Designing a minibinder against a Marinilabiliaceae thiamine-binding protein domain

The binder covers a stretch of beta strands on the target, along with a neighbouring loop that presents a proline and a phenylalanine. The target is a thiamine-binding protein domain-containing protein from Marinilabiliaceae, and the sequence shown may be just one domain of it.

Target sequence: MDFLNKNKVNVAVQVLPVSKSKESYDLVDRAIEAIEKSGVKYVVTPFETVMEGQYDDLMKVVKEVQDVCYDSGAEKLMCYVKIQSVAHVDVTIDDKIAKYSE

Starting minibinder, 91 residues: SLVYTFDFNDEDGIEEQLQLAFQAMEDFYRMVQNGELEEDDSLNLTFDILGDERPVTMPKSYFENMSEEALEHLKQSARQYVLNHIAFRRQ

Predicted starting complex, target first:
């Protein structure tokens, strides 16, 4: 349990919301805003949003992203999460994709 | 800029369309590496997923200094993106 919080991890998230009243891209924009407001380091990639930080912090943001979608009018949601961690080593966006994703 | 549309409405054709998308990404990557594009050029993909058109824009700068390995990771990310949307739409 403490192991995952001792080193930074990457958590990639993709939300697929459904709403009768809102376009899905609008709800996805609200989700990205929630990530931005959380203050975690993140990058929006063509296919997902990648976050970097302590595991527990990032998983709180994953929940917040879903809460925001529902608060904004989603009726159902599929949330895909991909986690990368390495024993005793920080996984960072800069180490992995900084030169590739700018 | 390069513009492509891929159709994922036929279950039997999904893999073929993914391979075409990968080829488009490969072709654009090679053009970037060869200096064959303007600074503001982009790769513009539209994925038509069961009637839902999902546009994805990747600027030239995204591919600059990309390794071959990073390109393969991008292709796998695109595959997962398409498959996730298909699964979601089928529910």
């Amino acid at each position: 349990m403490d192991f995952l919080n001792k080193n930074k991890v990457n958590v990639a998230v993709q939300v697929l919301p459904v709403s009768k009243s809102k376009e899905s891209y609008d709800l996805v924009d609200r989700a990205i805003e929630a990530i931005e407001k959380s203050g975690v380091k993140y990058v929006v990639t063509p296919f997902e949003t990648v976050m970097e930080g302590q595991y527990d912090d990032l998983m709180k943001v994953v929940k917040e992203v879903q809460d925001v979608c529902y608060d904004s009018g989603a009726e159902k949601l599929m949330c895909y999460v991909k986690i990368q961690s390495v024993a005793h080593v920080d996984v960072t966006i800069d180490d992995k994709i900084a030169k590739y994703s700018e | 800029s390069l513009v492509y549309t891929f159709d994922f409405n036929d279950e039997d054709g999904i893999e073929e369309q993914l391979q075409l998308a990968f080829q488009a990404m490969e072709d654009f990557y090679r053009m970037v590496q060869n200096g064959e594009l303007e600074e503001d050029d982009s790769l513009n993909l539209t994925f038509d997923i069961l009637g839902d058109e999902r546009p994805v824009t990747m600027p030239k700068s995204y591919f600059e200094n990309m390794s071959e390995e990073a390109l393969e990771h991008l292709k796998q990310s695109a595959r997962q993106y398409v498959l996730n949307h298909i699964a979601f739409r089928r529910q």

At the start, the binder's Phe47, Val56, Leu74, Ser77, Ala78 and Tyr81 surround the target's own Phe47. Farther along the binder's third helix, Asn84, His85 and Phe88 lie against the target's strands. All structures and outcomes here are computed predictions about the interface, not measurements. Every mutation is in the binder, and each mutant is made from and compared with the current lead, the best design so far.

1. What does A70G/Y81F do? Both sites are in the third helix, where Ala70 has no steady target contact and Tyr81 rests against target Phe47. Prediction: The mutant comes out far ahead and becomes the current lead. Phe81 stays on target Phe47, Gly70 grazes target Tyr100, and the binder shifts. Binder Met25 now meets target Phe47, Asp52 hydrogen-bonds to target Ser24, and Asn65 pairs backbones with target Glu102. Dropping the hydroxyl may suit the nonpolar patch, but either mutation could drive the gain.

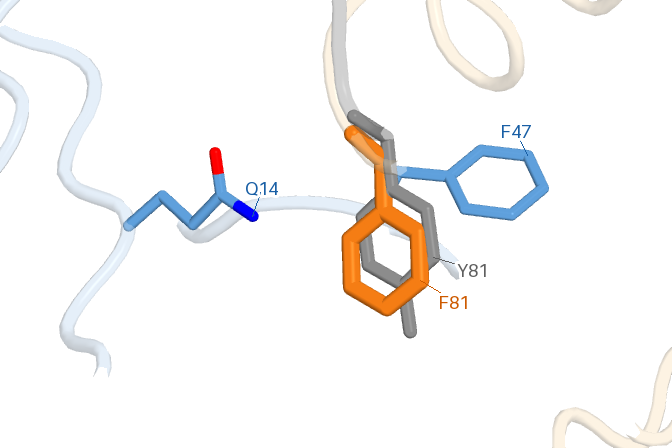
Y81F near target Gln14 and Phe47, with the old side chain gray, the new one orange and target residues blue. The close-ups each come from a single predicted structure, whose polar contacts are dashed; the text counts only contacts that most of the models share.

2. How does N84M/F88N fare? Asn84 hydrogen-bonds to target Gln14 and, through backbone, to target Tyr80. Phe88 covers target Leu16, Val18, Lys76, Leu77 and Met78. Prediction: It falls far behind. Met84 touches target Tyr80 but makes neither bond. Asn88 bonds to the backbone of target Leu16 and covers only that residue and target Met78. Lost polar pairing and reduced nonpolar cover may both contribute.

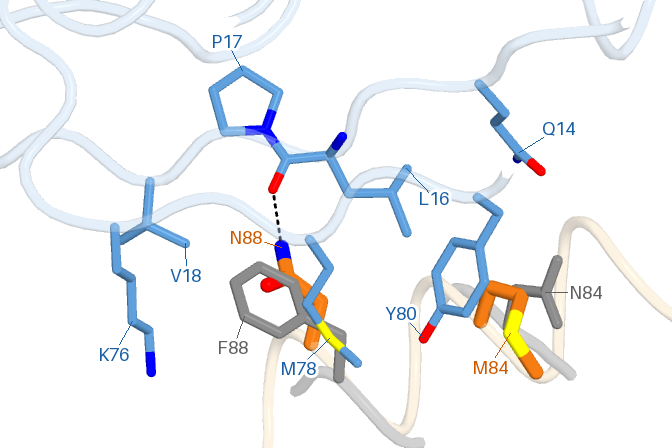
N84M/F88N among target Gln14, Leu16, Val18, Met78 and Tyr80.

3. What follows from S67P/N84F? Ser67, in a binder loop, hydrogen-bonds to the backbone of target Tyr100, while Asn84 engages target Gln14 and Tyr80. Prediction: This pair comes out far behind. Pro67 merely leans on target Tyr100, probably because proline has neither a backbone NH nor a hydroxyl. Phe84 keeps target Tyr80 but loses the bond to target Gln14. Binder Asn65 and His73 also lose contacts with the target's tail.

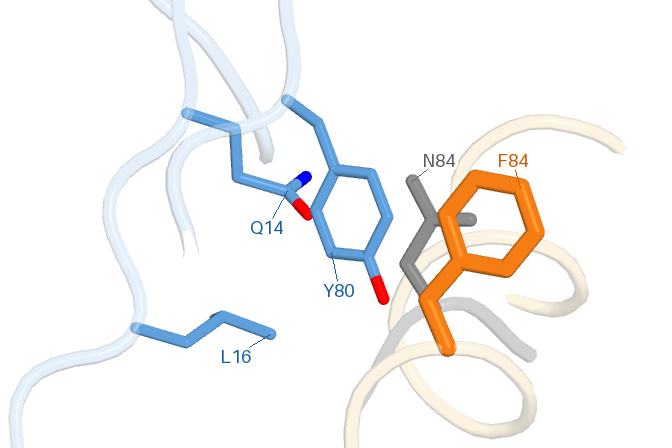
N84F beside target Gln14, Leu16 and Tyr80.

4. Where does R54L/N84Y land? Arg54, in the third strand, only brushes target Val28, and Asn84 bonds to target Gln14 and Tyr80. Prediction: Far behind the current lead. The binder cannot be placed reliably on the target, so there are no trustworthy contacts to explain why.

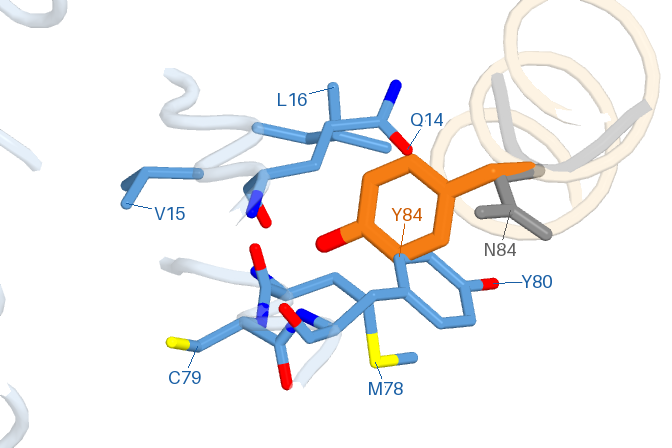
N84Y, overlaid on the current lead's pose, near target Gln14, Leu16, Met78 and Tyr80.

5. What happens with F47I/L74M? The binder's Phe47, in its second strand, and Leu74, in its third helix, both press on target Phe47. Prediction: The mutant comes out behind. Ile47 has no steady contact, Met74 hardly reaches the target's ring, and binder Val56 loses it too. The pocket seems to depend on side-chain shape as well as hydrophobicity.

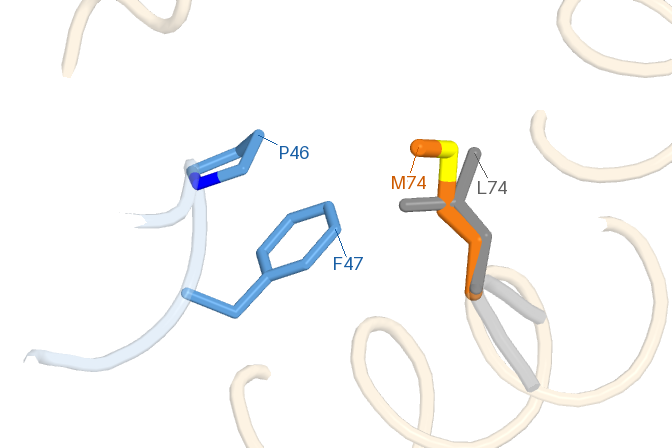
L74M next to target Pro46 and Phe47.

6. How does M66F/H73R compare? Loop residue Met66 skims target Tyr100 and Glu102, and His73, in the third helix, lies against target Tyr100. Prediction: It finishes behind. Arg73 still meets that tyrosine and Phe66 grazes it, but binder Asn65 loses its backbone bond to target Glu102. A looser hold on the tail may be the cost.

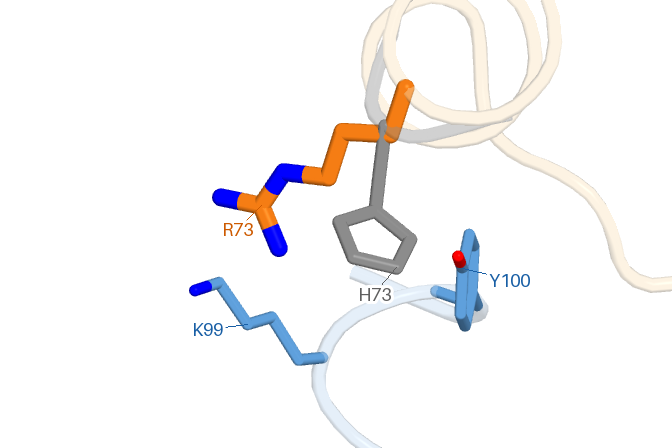
H73R beside target Lys99 and Tyr100.

7. What is the effect of F81M/N84M? Phe81 contacts target Phe47, and Asn84 bonds to target Gln14 and Tyr80. Prediction: The two methionines leave the design behind. They preserve packing on target Phe47 and Tyr80, but position 84 loses its hydrogen bonds. That loss, or the missing aromatic ring at 81, could be responsible.

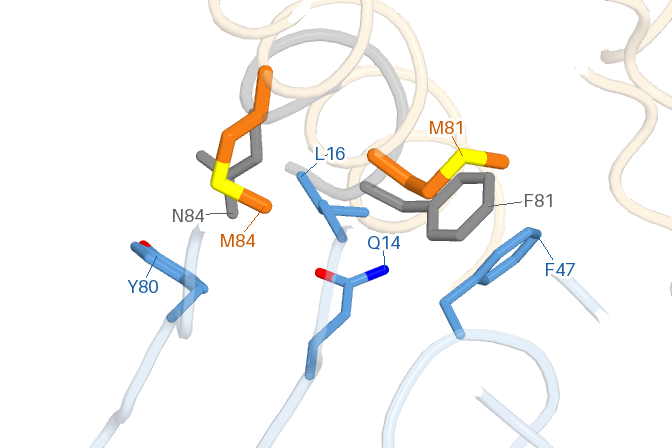
F81M/N84M with target Gln14, Leu16, Phe47 and Tyr80.

8. What about D52Y/N84W? Asp52, in the third strand, hydrogen-bonds to target Ser24, as Asn84 does to target Gln14 and Tyr80. Prediction: This mutant comes out far behind. Tyr52 and Trp84 rest on target Ser24 and Tyr80 without those bonds, and the binder shifts, perhaps to accommodate the larger rings.

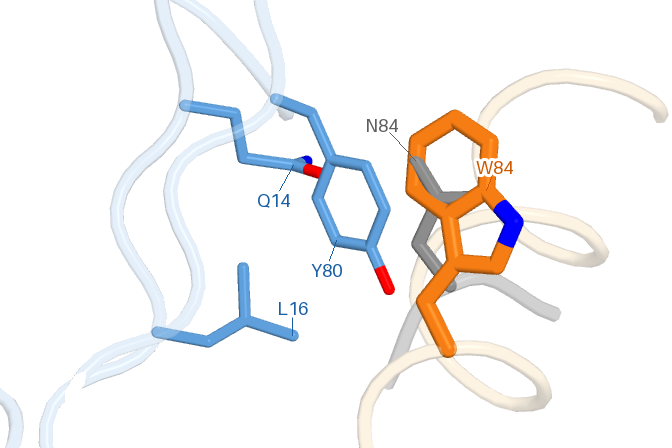
N84W near target Gln14, Leu16 and Tyr80.

9. How does F22E/S77E fare? Phe22, in the first helix, has no steady target contact, while Ser77, in the third, touches target Phe47. Prediction: It comes out ahead, and both mutations are carried forward. Glu77 forms a salt bridge with target Lys82, which plausibly outweighs the like charge of nearby target Glu48 and binder Met25's lost contact with target Phe47. Glu22 makes no steady contact, though an indirect contribution remains possible.

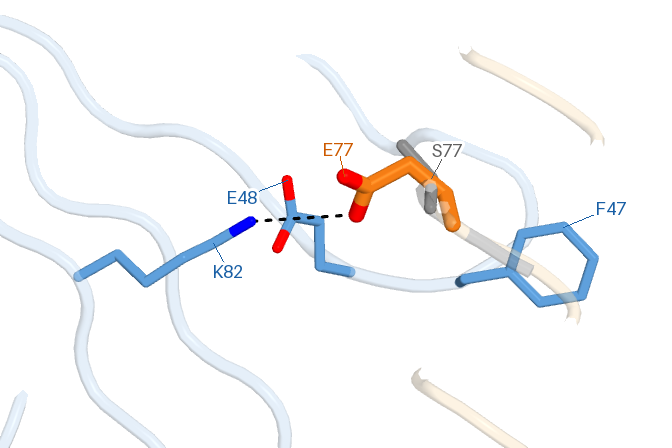
S77E among target Phe47, Glu48 and Lys82.

10. What does H73I/L74V do? His73 now both touches and hydrogen-bonds to target Tyr100, and Leu74 sits on target Phe47. Prediction: The pair ends up behind. Ile73 contacts target Lys99 and Tyr100 without the bond, and Val74 meets target Tyr100 instead of Phe47. Binder Glu77 gains a salt bridge and a hydrogen bond to target Lys99 and Tyr100, respectively, but binder Phe47, Asn65 and Glu69 lose contacts. The gains apparently cannot repay the losses.

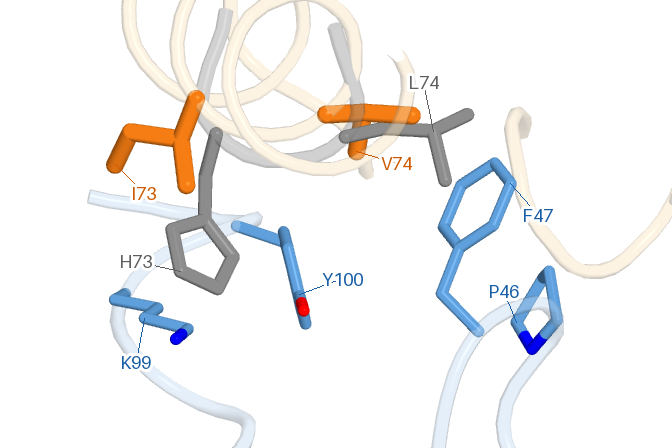
H73I/L74V with target Pro46, Phe47, Lys99 and Tyr100.

11. Where does Y62H/N65Y/E68L/A78T land? Tyr62, in the second helix, lies on target Pro46. Asn65 bonds to target Glu102, which binder Glu68 brushes, and Ala78 touches target Phe47. Prediction: It comes out far behind. Tyr65 and Thr78 preserve the old contacts, but His62 scarcely reaches the proline and Leu68 has no steady partner. Target Phe47 gains binder Met58 and loses binder Leu74. Disturbed packing around this target loop is a plausible cause.

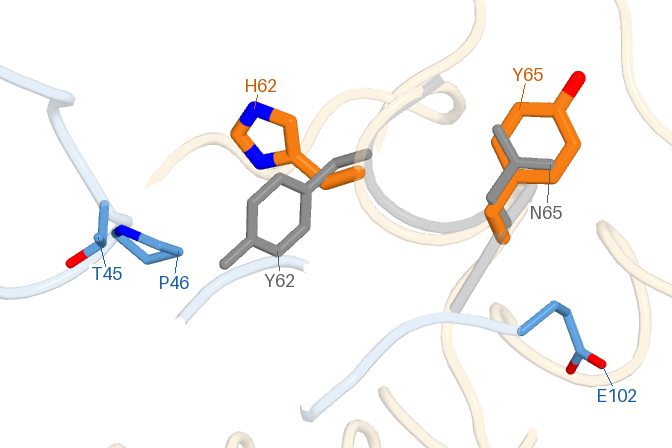
Y62H/N65Y near target Thr45, Pro46 and Glu102.

12. How does N84M/F88I compare? In the current lead, Asn84 simply rests on target Tyr80, while Phe88 spans target Leu16, Val18 and Lys76 through Met78. Prediction: Behind the current lead. Met84 touches target Leu16, Met78 and Tyr80, and Ile88 adds a backbone hydrogen bond to target Lys76. However, both Ile88 and binder His85 lose target Leu16. Isoleucine may cover this patch less well than a broad ring, or methionine may fit poorly at 84.

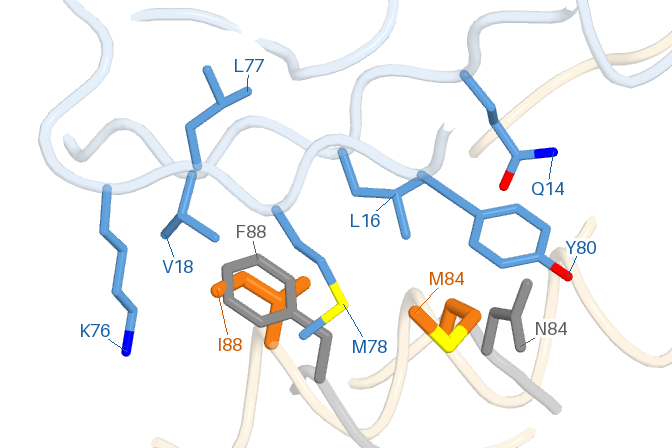
N84M/F88I against target Leu16, Val18, Lys76, Met78 and Tyr80.

13. What follows from F47W/M66Y/S67A/L74I? Binder Phe47 and Leu74 contact target Phe47, Met66 skims the target's tail, and Ser67 bonds to target Tyr100. Prediction: The combination falls far behind. Trp47 retains target Phe47, joined by binder Met58, but Ile74 only grazes it. Tyr66 settles on target Tyr100, while Ala67 keeps just the bond between backbones. The missing hydroxyl and poorer fit at 74 may matter, as may binder Asp52 approaching the like-charged target Glu23.

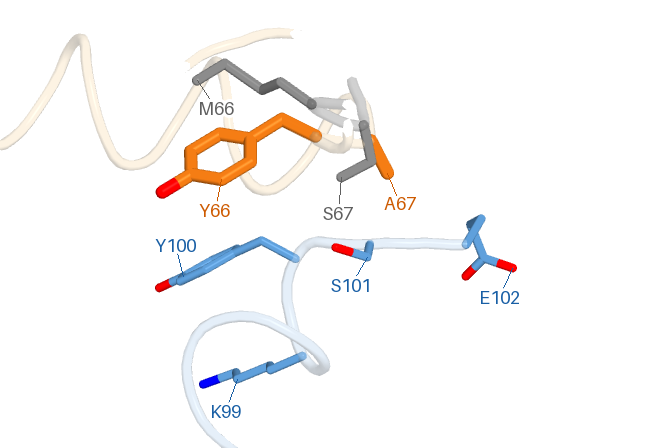
M66Y/S67A beside target Lys99, Tyr100, Ser101 and Glu102.

14. What happens with S1G/I14V/E77S/R90K? Of these residues, only Glu77 steadily engages the target, pairing with its Lys82 near its Glu48. Prediction: This mutant comes out far behind. Ser77 touches target Phe47 and hydrogen-bonds to target Glu48. The binder shifts, gaining contacts with target Lys96 but losing others with target Ser24, Tyr25 and Glu102. The missing salt bridge is the likeliest cause, although the other mutations cannot be excluded.

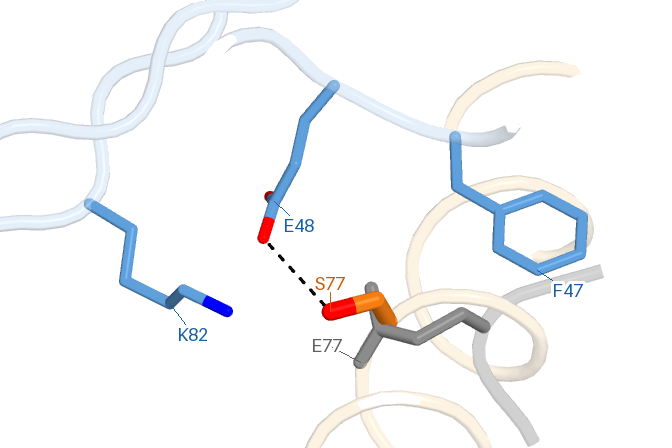
E77S among target Phe47, Glu48 and Lys82.

15. What is the effect of P55N/E69F/A78E/R89D? Pro55, in the third strand, lies on target Tyr25. In the third helix, Glu69 meets target Tyr100, Ala78 meets target Phe47, and Arg89 brushes target Val18. Prediction: The design finishes far behind. Asn55 loses its partner, Phe69 and Asp89 only graze target Tyr100 and Met78, and binder Asp52 releases target Ser24. Glu78 still touches target Phe47, probably an unfavorable place for a charge.

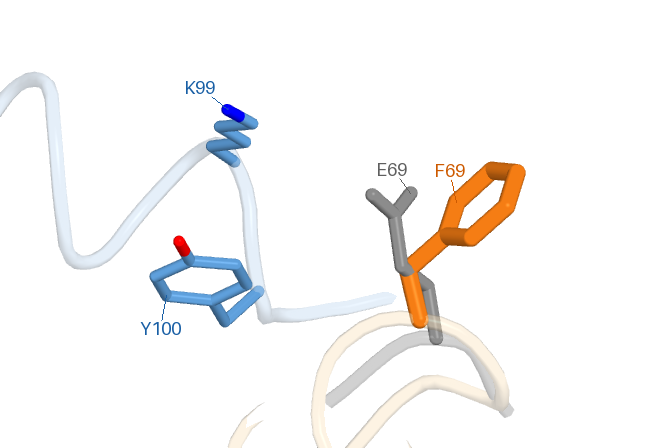
E69F next to target Lys99 and Tyr100.

16. How does D40S/D52I/M58I/R89L fare? Loop residue Asp40 has no steady contact, Asp52 bonds to target Ser24, Met58 in the third strand touches target Pro46, and Arg89 brushes target Val18. Prediction: It comes out ahead and becomes the current lead. Ser40, Ile58 and Leu89 behave much like their predecessors, while Ile52 only skims target Ser24. Binder Leu74 gains target Pro46, and Phe81 loses a contact with target Gln14. Packing around the proline may improve, but the contacts do not clearly explain the gain.

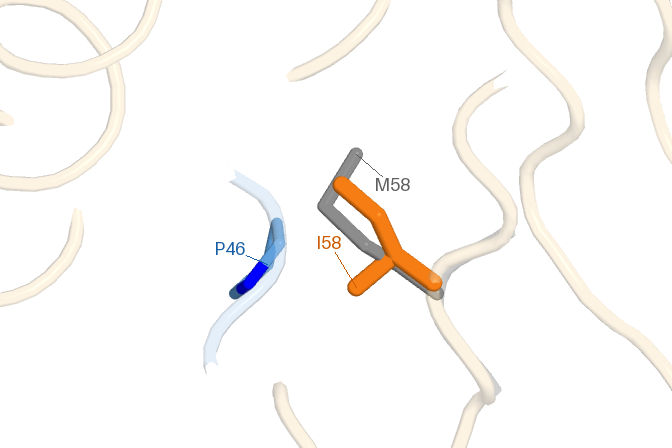
M58I beside target Pro46.

The best design overall carries F22E/D40S/D52I/M58I/A70G/S77E/Y81F/R89L. It comes out far ahead of the start in the prediction, with a confidently modelled interface.

Final sequence: SLVYTFDFNDEDGIEEQLQLAEQAMEDFYRMVQNGELEESDSLNLTFDILGIERPVTIPKSYFENMSEEGLEHLKQEARQFVLNHIAFLRQ

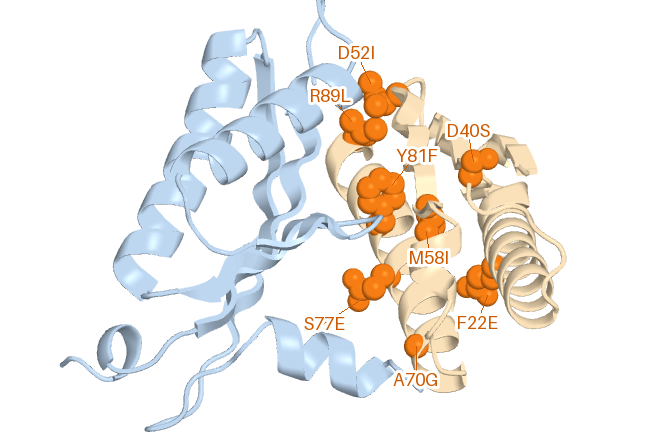
The final complex, with the target pale blue, the binder pale orange and side chains that differ from the start as orange spheres.

The predictions favor a closely fitted, largely nonpolar pocket around target Pro46 and Phe47, built from binder Phe47, Val56, Ile58, Tyr62, Leu74, Ala78 and Phe81. Against the target's strands, they favor an acidic residue at binder position 77 for target Lys82, a small amide at 84 for target Gln14 and Tyr80, and a broad aromatic ring at 88 for target Leu16 and Met78. The target's tail is held by hydrogen bonds from binder Ser67, His73 and the backbone of Asn65, while binder Pro55 covers target Tyr25.

The predictions disfavor larger hydrophobic residues at binder position 84, a reshaped side chain at 74, a charge at 78, and loss of the serine at 67 or the histidine at 73. Because every mutant combines mutations, these preferences for individual positions remain inferences.